Fitting a nanobody to a prohead protease

A binder for this site on the prohead protease from Eubacteriales has to cover nonpolar side chains on helices, strands and loops while accommodating the lysines and polar groups among them. Burying hydrocarbon is generally favorable, but a polar group stripped of water needs a new partner.

Target sequence: MDIRKLLFKTLNIKPITNLTVDNKVYYLHIPNIPKEGQYVEYEILNEYGEDYGDGREILTTYRIQVDIFSYKAGDKFFELEKEIRKAMLSNGFIKENVFDAYEKETKLYHKAMRFNITL

Starting nanobody sequence: QVQLQESGGGLVQPGSSLRLSCAASGFIFSKAPLHWVRQAPGKGPEWVSSIIGEISFINYATSVKGRFSISRDNPSKTLYLQMNSLRPEDSAVYYCAAWAKPDDSSDDSAPIYRGQGTQVTVSS

Predicted complex (target, then binder):
């Protein structure tokens, strides 16, 4: 199962990308941090096997993080969170914790959204 | 309650086709990861195919790619497996499985559920 392809297809949709500064979502790390607007990074935090009814492992659980970085914590920041959550839930991801921070060195608001899925 | 019921198995000759169905209830069918898994006697379970999420992201095991086709009908909450060019090594009990949050659960967890299975036997 190609979890990276599933994540890209889930997140690379116009309701999400239209709210980003360059109309893209990035795996792991954006190459050049923009000077304005907001951007999205996603990553696989870990993976582990799951039992399937008889104690034999045939599925894998992936723990995912989707990060929003924004110079403003306004309406577009919260709308991007809403659109990401909607898209992830539509494709069978289960919501976990959400973590908010402000990064003084870069002056970026940061929302880390965590999900899991078993495939 | 999550319920999954497979049907459409049978005894067929090599080269034949069968279409399996899985009737589902008790969860949000269009959003759950849906799978076909098979188990031959004396062997471990083998993943066959999946259809994932509202985007219908589809994958097949290499052993069935090009011969089997997964699909679903969201209004009727039915998952399908079209099996063409059947071979003796395809003989197994076929299960549909879902990783789903039950409609009647307040818990956020989504355990895996499977049906009772349907027997497919490919023999001359």
């Amino acid at each position: 199962m190609d979890i990276r392809k599933l994540l890209f297809k889930t997140l690379n949709i116009k309701p999400i990308t239209n709210l980003t500064v360059d109309n893209k979502v990035y795996y792991l790390h954006i190459p050049n941090i923009p000077k304005e607007g907001q951007y999205v990074e996603y990553e696989i935090l870990n993976e582990y096997g799951e039992d399937y009814g008889d104690g034999r492992e045939i599925l894998t659980t992936y723990r995912i993080q989707v990060d929003i970085f924004s110079y403003k914590a306004g309406d577009k920041f919260f709308e991007l969170e809403k659109e990401i959550r909607k898209a992830m839930l539509s494709n069978g991801f289960i919501k976990e914790n959400v973590f908010d921070a402000y990064e003084k060195e870069t002056k970026l608001y940061h929302k880390a959204m965590r999900f899991n899925i078993t495939l | 309650q999550v319920q999954l019921q497979e049907s459409g198995g049978g005894l067929v000759q090599p080269g034949s086709s069968l279409r399996l169905s899985c009737a589902a209830s008790g969860f949000i069918f269009s959003k759950a990861p849906l799978h076909w898994v098979r188990q031959a006697p004396g062997k471990g379970p083998e993943w066959v195919s999946s259809i994932i999420g509202e985007i219908s992201f589809i994958n097949y095991a290499t052993s069935v790619k090009g011969r089997f086709s997964i699909s679903r009908d969201n209004p009727s909450k039915t998952l399908y497996l079209q099996m063409n060019s059947l071979r003796p090594e395809d003989s197994a009990v076929y299960y549909c499985a879902a990783w789903a949050k039950p409609d009647d659960s307040s818990d956020d967890s989504a355990p895996i559920y499977r049906g009772q299975g349907t027997q497919v036997t490919v023999s001359s």

All structures and binding effects described here were computed, and none was measured in an experiment. Residues are numbered sequentially along each chain, without an antibody numbering scheme. Each variant was made from, and compared with, the best nanobody so far, called the parent sequence.

1. W99F changed a CDR3 tryptophan that lay against target strand residues I94, N116, I117 and T118. The variant ranked higher and became the parent sequence. F99 touched target L59 and T118, so the smaller ring may have fitted more comfortably despite covering less of the strands.

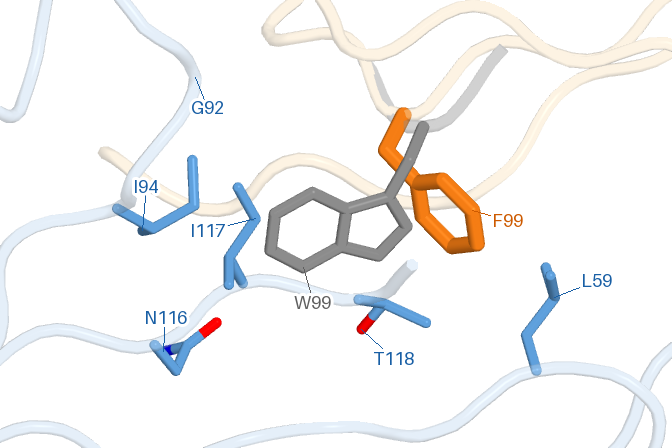
W99F near target L59, I94 and N116 to T118, with the old side chain gray, the new one orange and target residues blue. Dashes in these pictures mark polar contacts in a single prediction; some don't hold up in repeat predictions, and the text doesn't count them.

2. F57S replaced a CDR2 ring that rested on target M1, K5, L6 and K9. The change was predicted to diminish binding greatly and was dropped. No reliable complex emerged; serine probably could not cover the leucine and the hydrocarbon stems of the lysines on this helix.

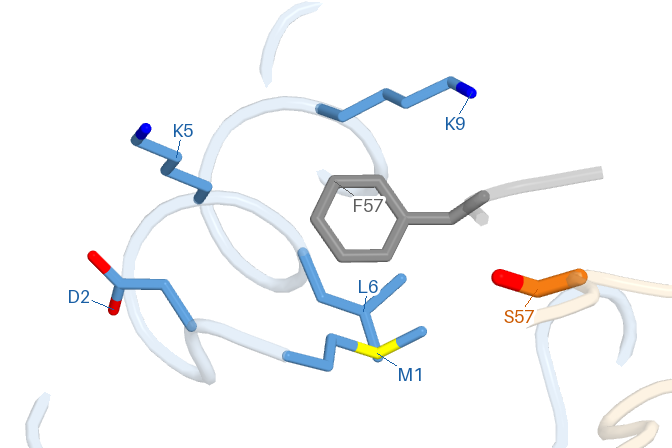
F57S beside target M1, K5, L6 and K9.

3. I52L and F57D altered that same ring and a CDR2 isoleucine touching target L6 and L119. The pair ranked far lower, and its placement was uncertain. Given variant 2, losing the ring may have been enough, which left the effect of L52 unknown.

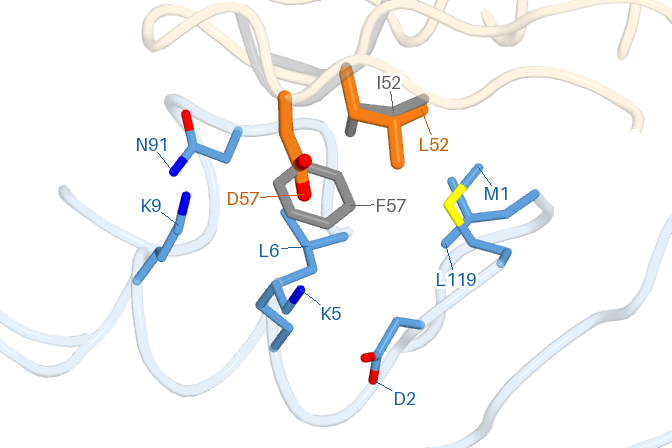
F57D and I52L overlaid on the earlier pose, near target K5, L6, K9 and L119.

4. K31Q, D108M and A110M came together. In CDR1, K31 touched target S90 and shared a backbone hydrogen bond with G92; in CDR3, D108 formed a salt bridge with target K95, and A110 met target I94. The ranking was essentially unchanged, and the parent sequence stayed. Q31 and M110 preserved their contacts, while M108 only grazed target I94. Backbone bonding can survive a new side chain, and the salt bridge seemed dispensable in this combination.

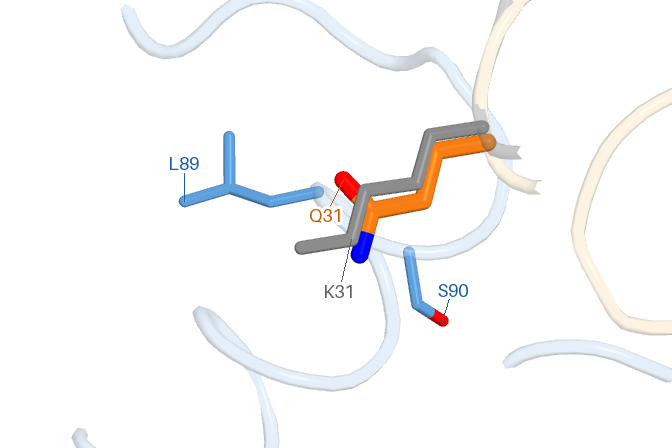
K31Q beside target L89 and S90.

5. P33A replaced a CDR1 proline lying on target G92, I117 and L119, and S50Y replaced a CDR2 serine that brushed target M1. Together they were predicted to boost binding, and both were kept. A33 lightly touched target G92 and T118, and Y50 took over contact with target L119. Binder W47 and D108 settled against target L59 and K95, respectively, while binder N59 left target M1. Either change could have driven this rearrangement.

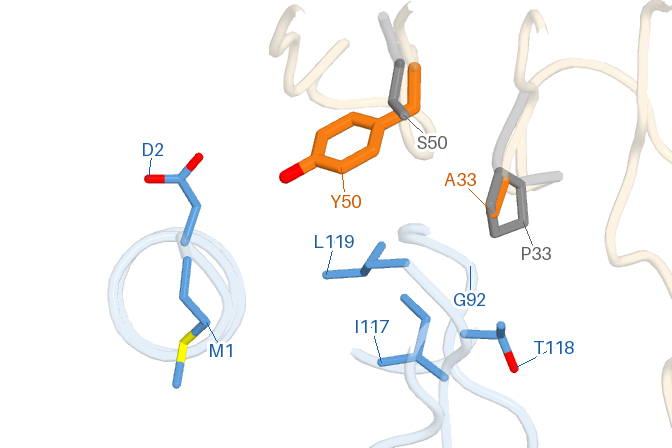
P33A and S50Y near target M1, G92 and I117 to L119.

6. F99L, S109M and A110L altered CDR3, where F99 met target L59 and T118, A110 met target I94, and S109 skimmed that same isoleucine. This variant ranked lower. L99 retained only target T118, M109 and L110 scarcely reached I94, and binder D108 no longer lay against target K95. The aliphatic replacements apparently fitted this surface less closely.

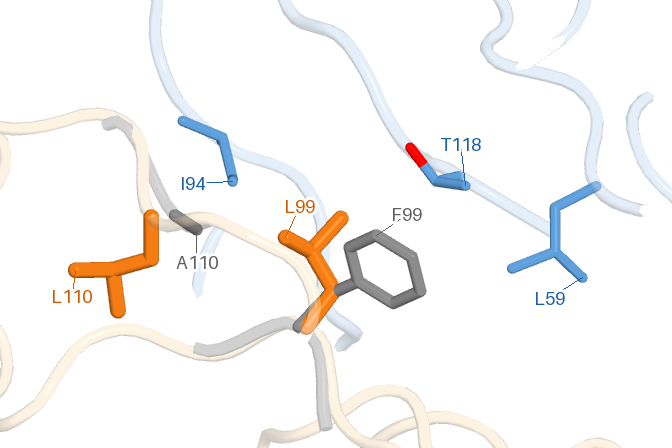
F99L and A110L near target L59, I94 and T118.

7. I28T changed a CDR1 residue with no persistent target contact. Predicted binding stayed about level, and the change was not adopted. T28 also stood clear of the target, probably explaining the indifference.

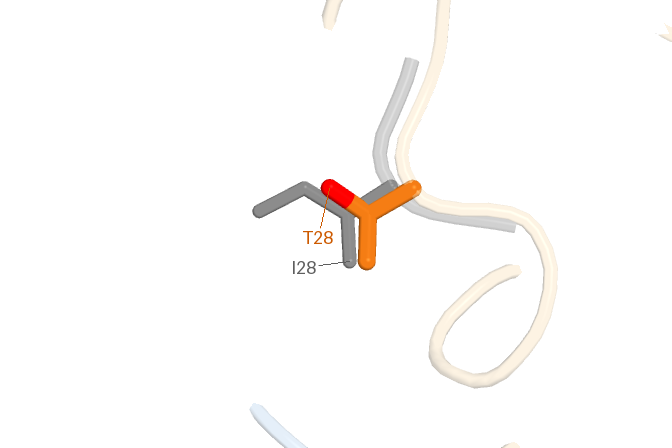
I28T, with no target residue near enough to draw.

8. G53A and I55V altered CDR2, where G53 lightly touched target S90, N91 and G92, and I55 lay against N91 and hydrogen-bonded to it through the backbone. The variant ranked far lower and gave no dependable pose. An added methyl at 53 may have crowded the loop, or valine may have supported it poorly.

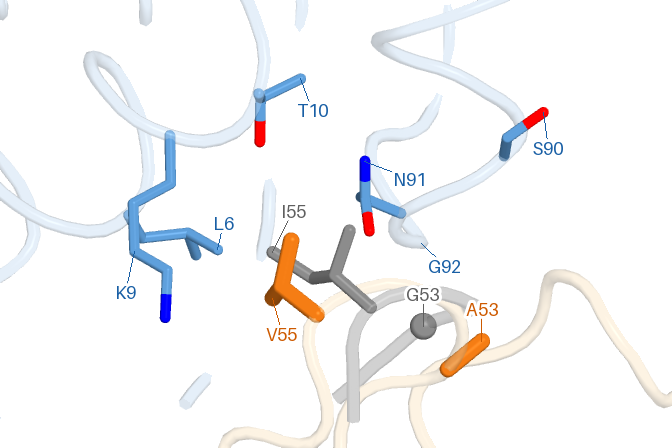
I55V and G53A near target K9 and S90 to G92.

9. A33P and F99W restored two starting residues, where A33 had brushed target G92 and T118 and F99 had contacted target L59 and T118. Predicted binding diminished sharply, with no trustworthy placement. The variant amounted to the starting sequence plus Y50, suggesting that this tyrosine could not support the interface alongside both bulkier residues.

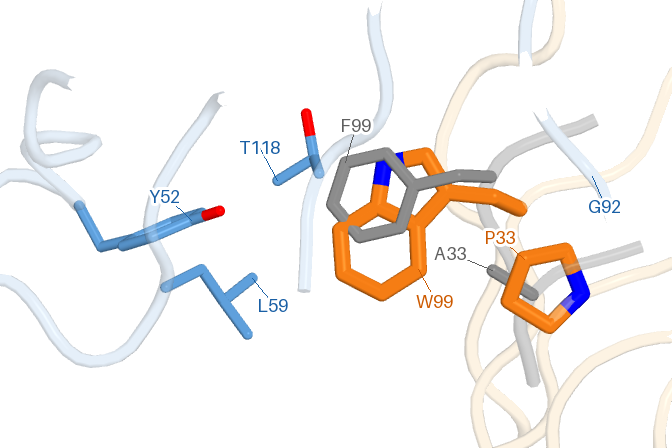
F99W and A33P near target Y52, L59, G92 and T118.

10. A33E, I55Q and D108S changed residues that respectively grazed target G92 and T118, bonded to N91 and paired with K95. The combination ranked far lower. Its pose was unresolved, so burial of a charge at 33 was only one possible cause.

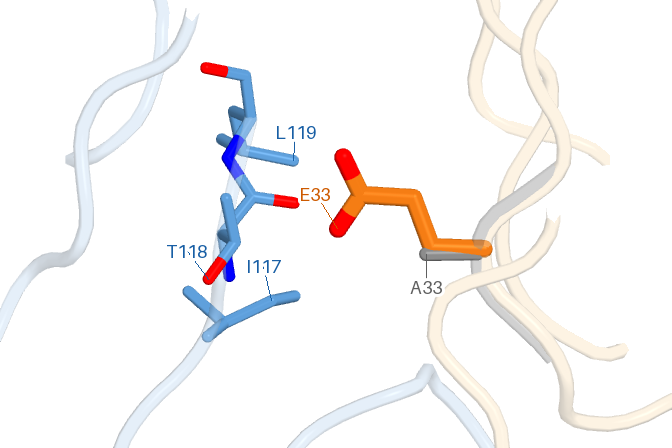
A33E overlaid on the earlier pose, near target I117, T118 and L119.

11. I28T, Y50S and I112V were combined. I28 had no lasting contact, Y50 rested on target L119, and I112 in CDR3 rested on target Y52. The variant ranked higher, and all three changes entered the parent sequence. T28 remained free, S50 brushed target M1, and V112 met target L59 and T118. Binder W47 and F99 left target L59, with F99 gaining I94 and I117. The shorter valine may have let CDR3 settle onto the strands, although its effect was not isolated.

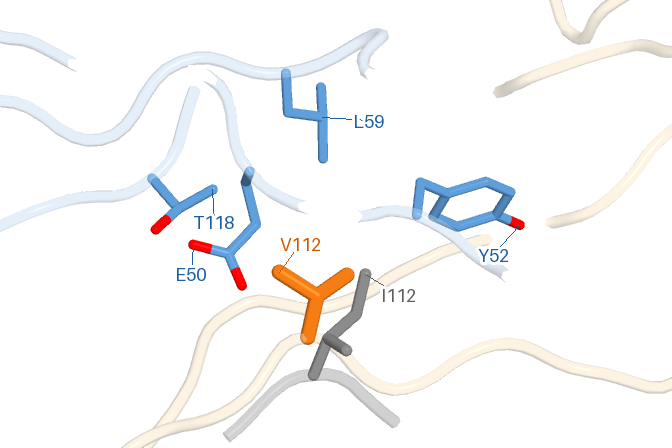
I112V near target E50, Y52, L59 and T118.

12. I55V and F99W changed the isoleucine against target N91 and the ring spanning target I94 and N116 to T118. They were predicted to diminish binding severely. Yet those contacts persisted, V55 added target K9, and W99 hydrogen-bonded to the backbone of target G92. The contacts did not explain the loss.

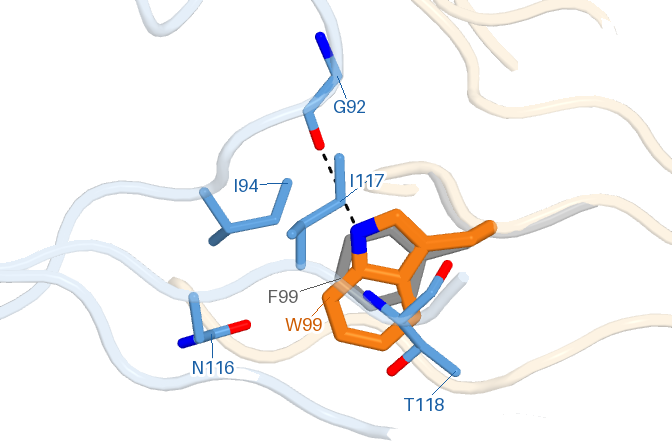
F99W near target G92, I94 and N116 to T118.

13. E54N, N59K and D108M altered three polar residues. E54 touched target S90 and used its backbone to bond with S90 and N91, N59 touched target M1, and D108 paired with target K95. The result ranked far lower. N54 and K59 kept their contacts, whereas M108 lost the salt bridge and just reached target I94. Because variant 4 had tolerated D108M, the combined shift toward positive charge near a lysine-bearing site was a plausible cause.

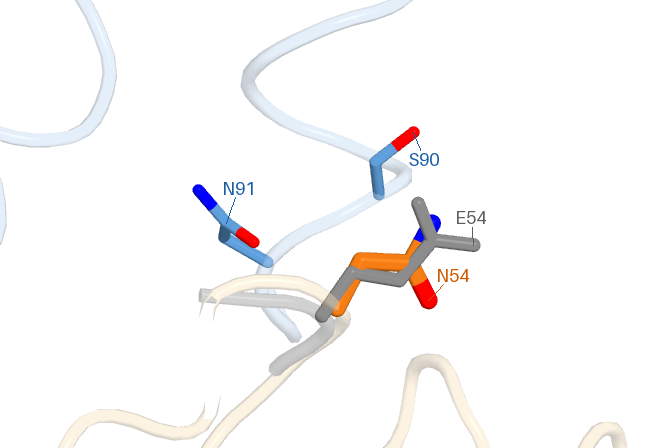
E54N beside target S90 and N91.

14. V112H replaced the valine against target L59 and T118. It ranked lower. H112 instead lay against target Y52 and hydrogen-bonded to it, while binder F99 exchanged target I94 and I117 for L59. The new bond apparently did not repay the disturbed nonpolar packing.

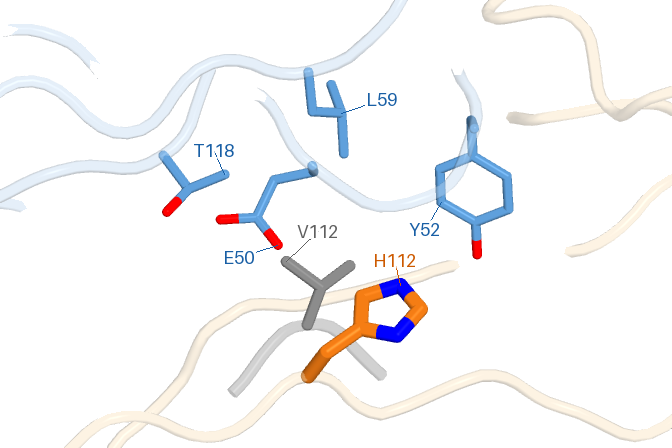
V112H near target E50, Y52, L59 and T118.

15. A33P and I55V changed the alanine skimming target G92, T118 and L119 and the isoleucine against target N91. A large drop in predicted binding followed. P33 pressed on target G92 and I117, and V55 kept its N91 contacts, but binder F99 lost target I94 and I117, and binder V112 lost target L59. Proline may have displaced CDR3, though V55 could also have contributed.

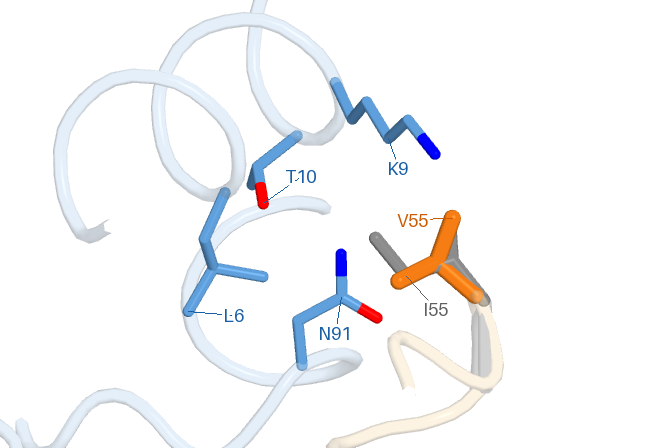
I55V near target L6, K9, T10 and N91.

16. F99W, A110G and V112I altered the CDR3 group covering target L59, I94 and N116 to T118. This set ranked far lower. W99 lost target N116, G110 and I112 only grazed target I94 and L59, respectively, and binder W47 gained L59. Adding bulk at two positions while removing it at another probably spoiled the fit.

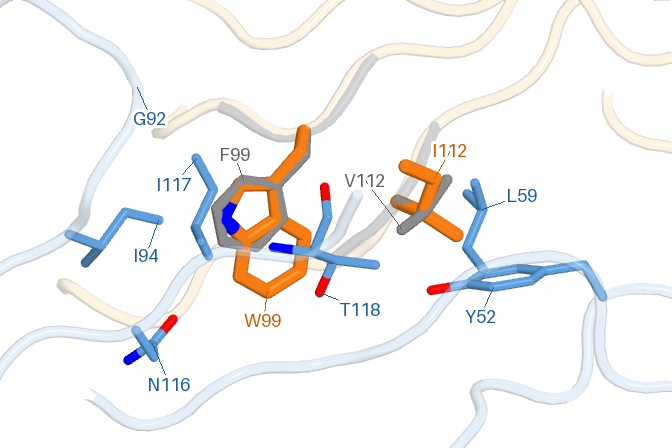
F99W and V112I near target Y52, L59, I94 and N116 to T118.

17. G53T, I55H and A110W replaced residues that respectively brushed target S90 to G92, bonded to N91 and touched I94. The changes were predicted to diminish binding greatly. No convincing complex formed in the model, so crowding by the larger side chains remained a conjecture.

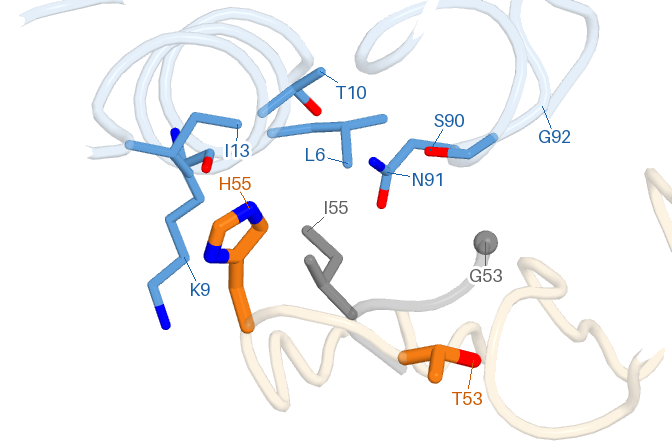
I55H and G53T near target L6, K9 and S90 to G92.

18. S50F, G53I and E54D altered CDR2, where S50 grazed target M1, G53 skimmed target S90 to G92, and E54 bonded to target S90 and N91. The variant ranked far lower and could not be placed reliably. As in variants 8 and 17, the loop may have needed glycine's small size or backbone freedom.

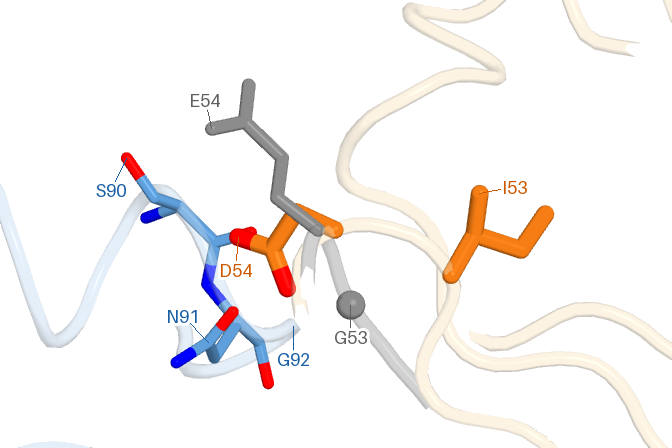
E54D and G53I overlaid on the earlier pose, near target S90, N91 and G92.

Variant 11 was the best overall, differing from the start by I28T, P33A, W99F and I112V. It ranked far higher than the starting nanobody, and its interface was predicted with moderate confidence.

Final sequence: QVQLQESGGGLVQPGSSLRLSCAASGFTFSKAALHWVRQAPGKGPEWVSSIIGEISFINYATSVKGRFSISRDNPSKTLYLQMNSLRPEDSAVYYCAAFAKPDDSSDDSAPVYRGQGTQVTVSS

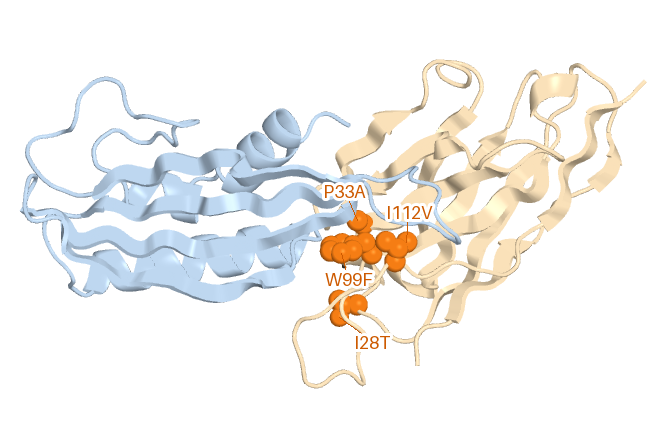
The final complex, with the target pale blue, the binder pale orange and side chains that differ from the start as orange spheres.

The predictions favored closely fitted nonpolar side chains in CDR3: phenylalanine at 99 over target I94 and N116 to T118, valine at 112 against target L59 and T118, and alanine at 110 on target I94, with a small alanine at CDR1 position 33. In CDR2, they favored an aromatic F57 on the target helix and retention of I52, G53, E54 and I55, with backbone bonds to target S90 and N91, although those four were changed only in combinations. They disfavored small polar residues at 57, tryptophan at 99 and histidine at 112, along with combinations that enlarged 53, replaced I55, restored P33 or added substantial positive charge.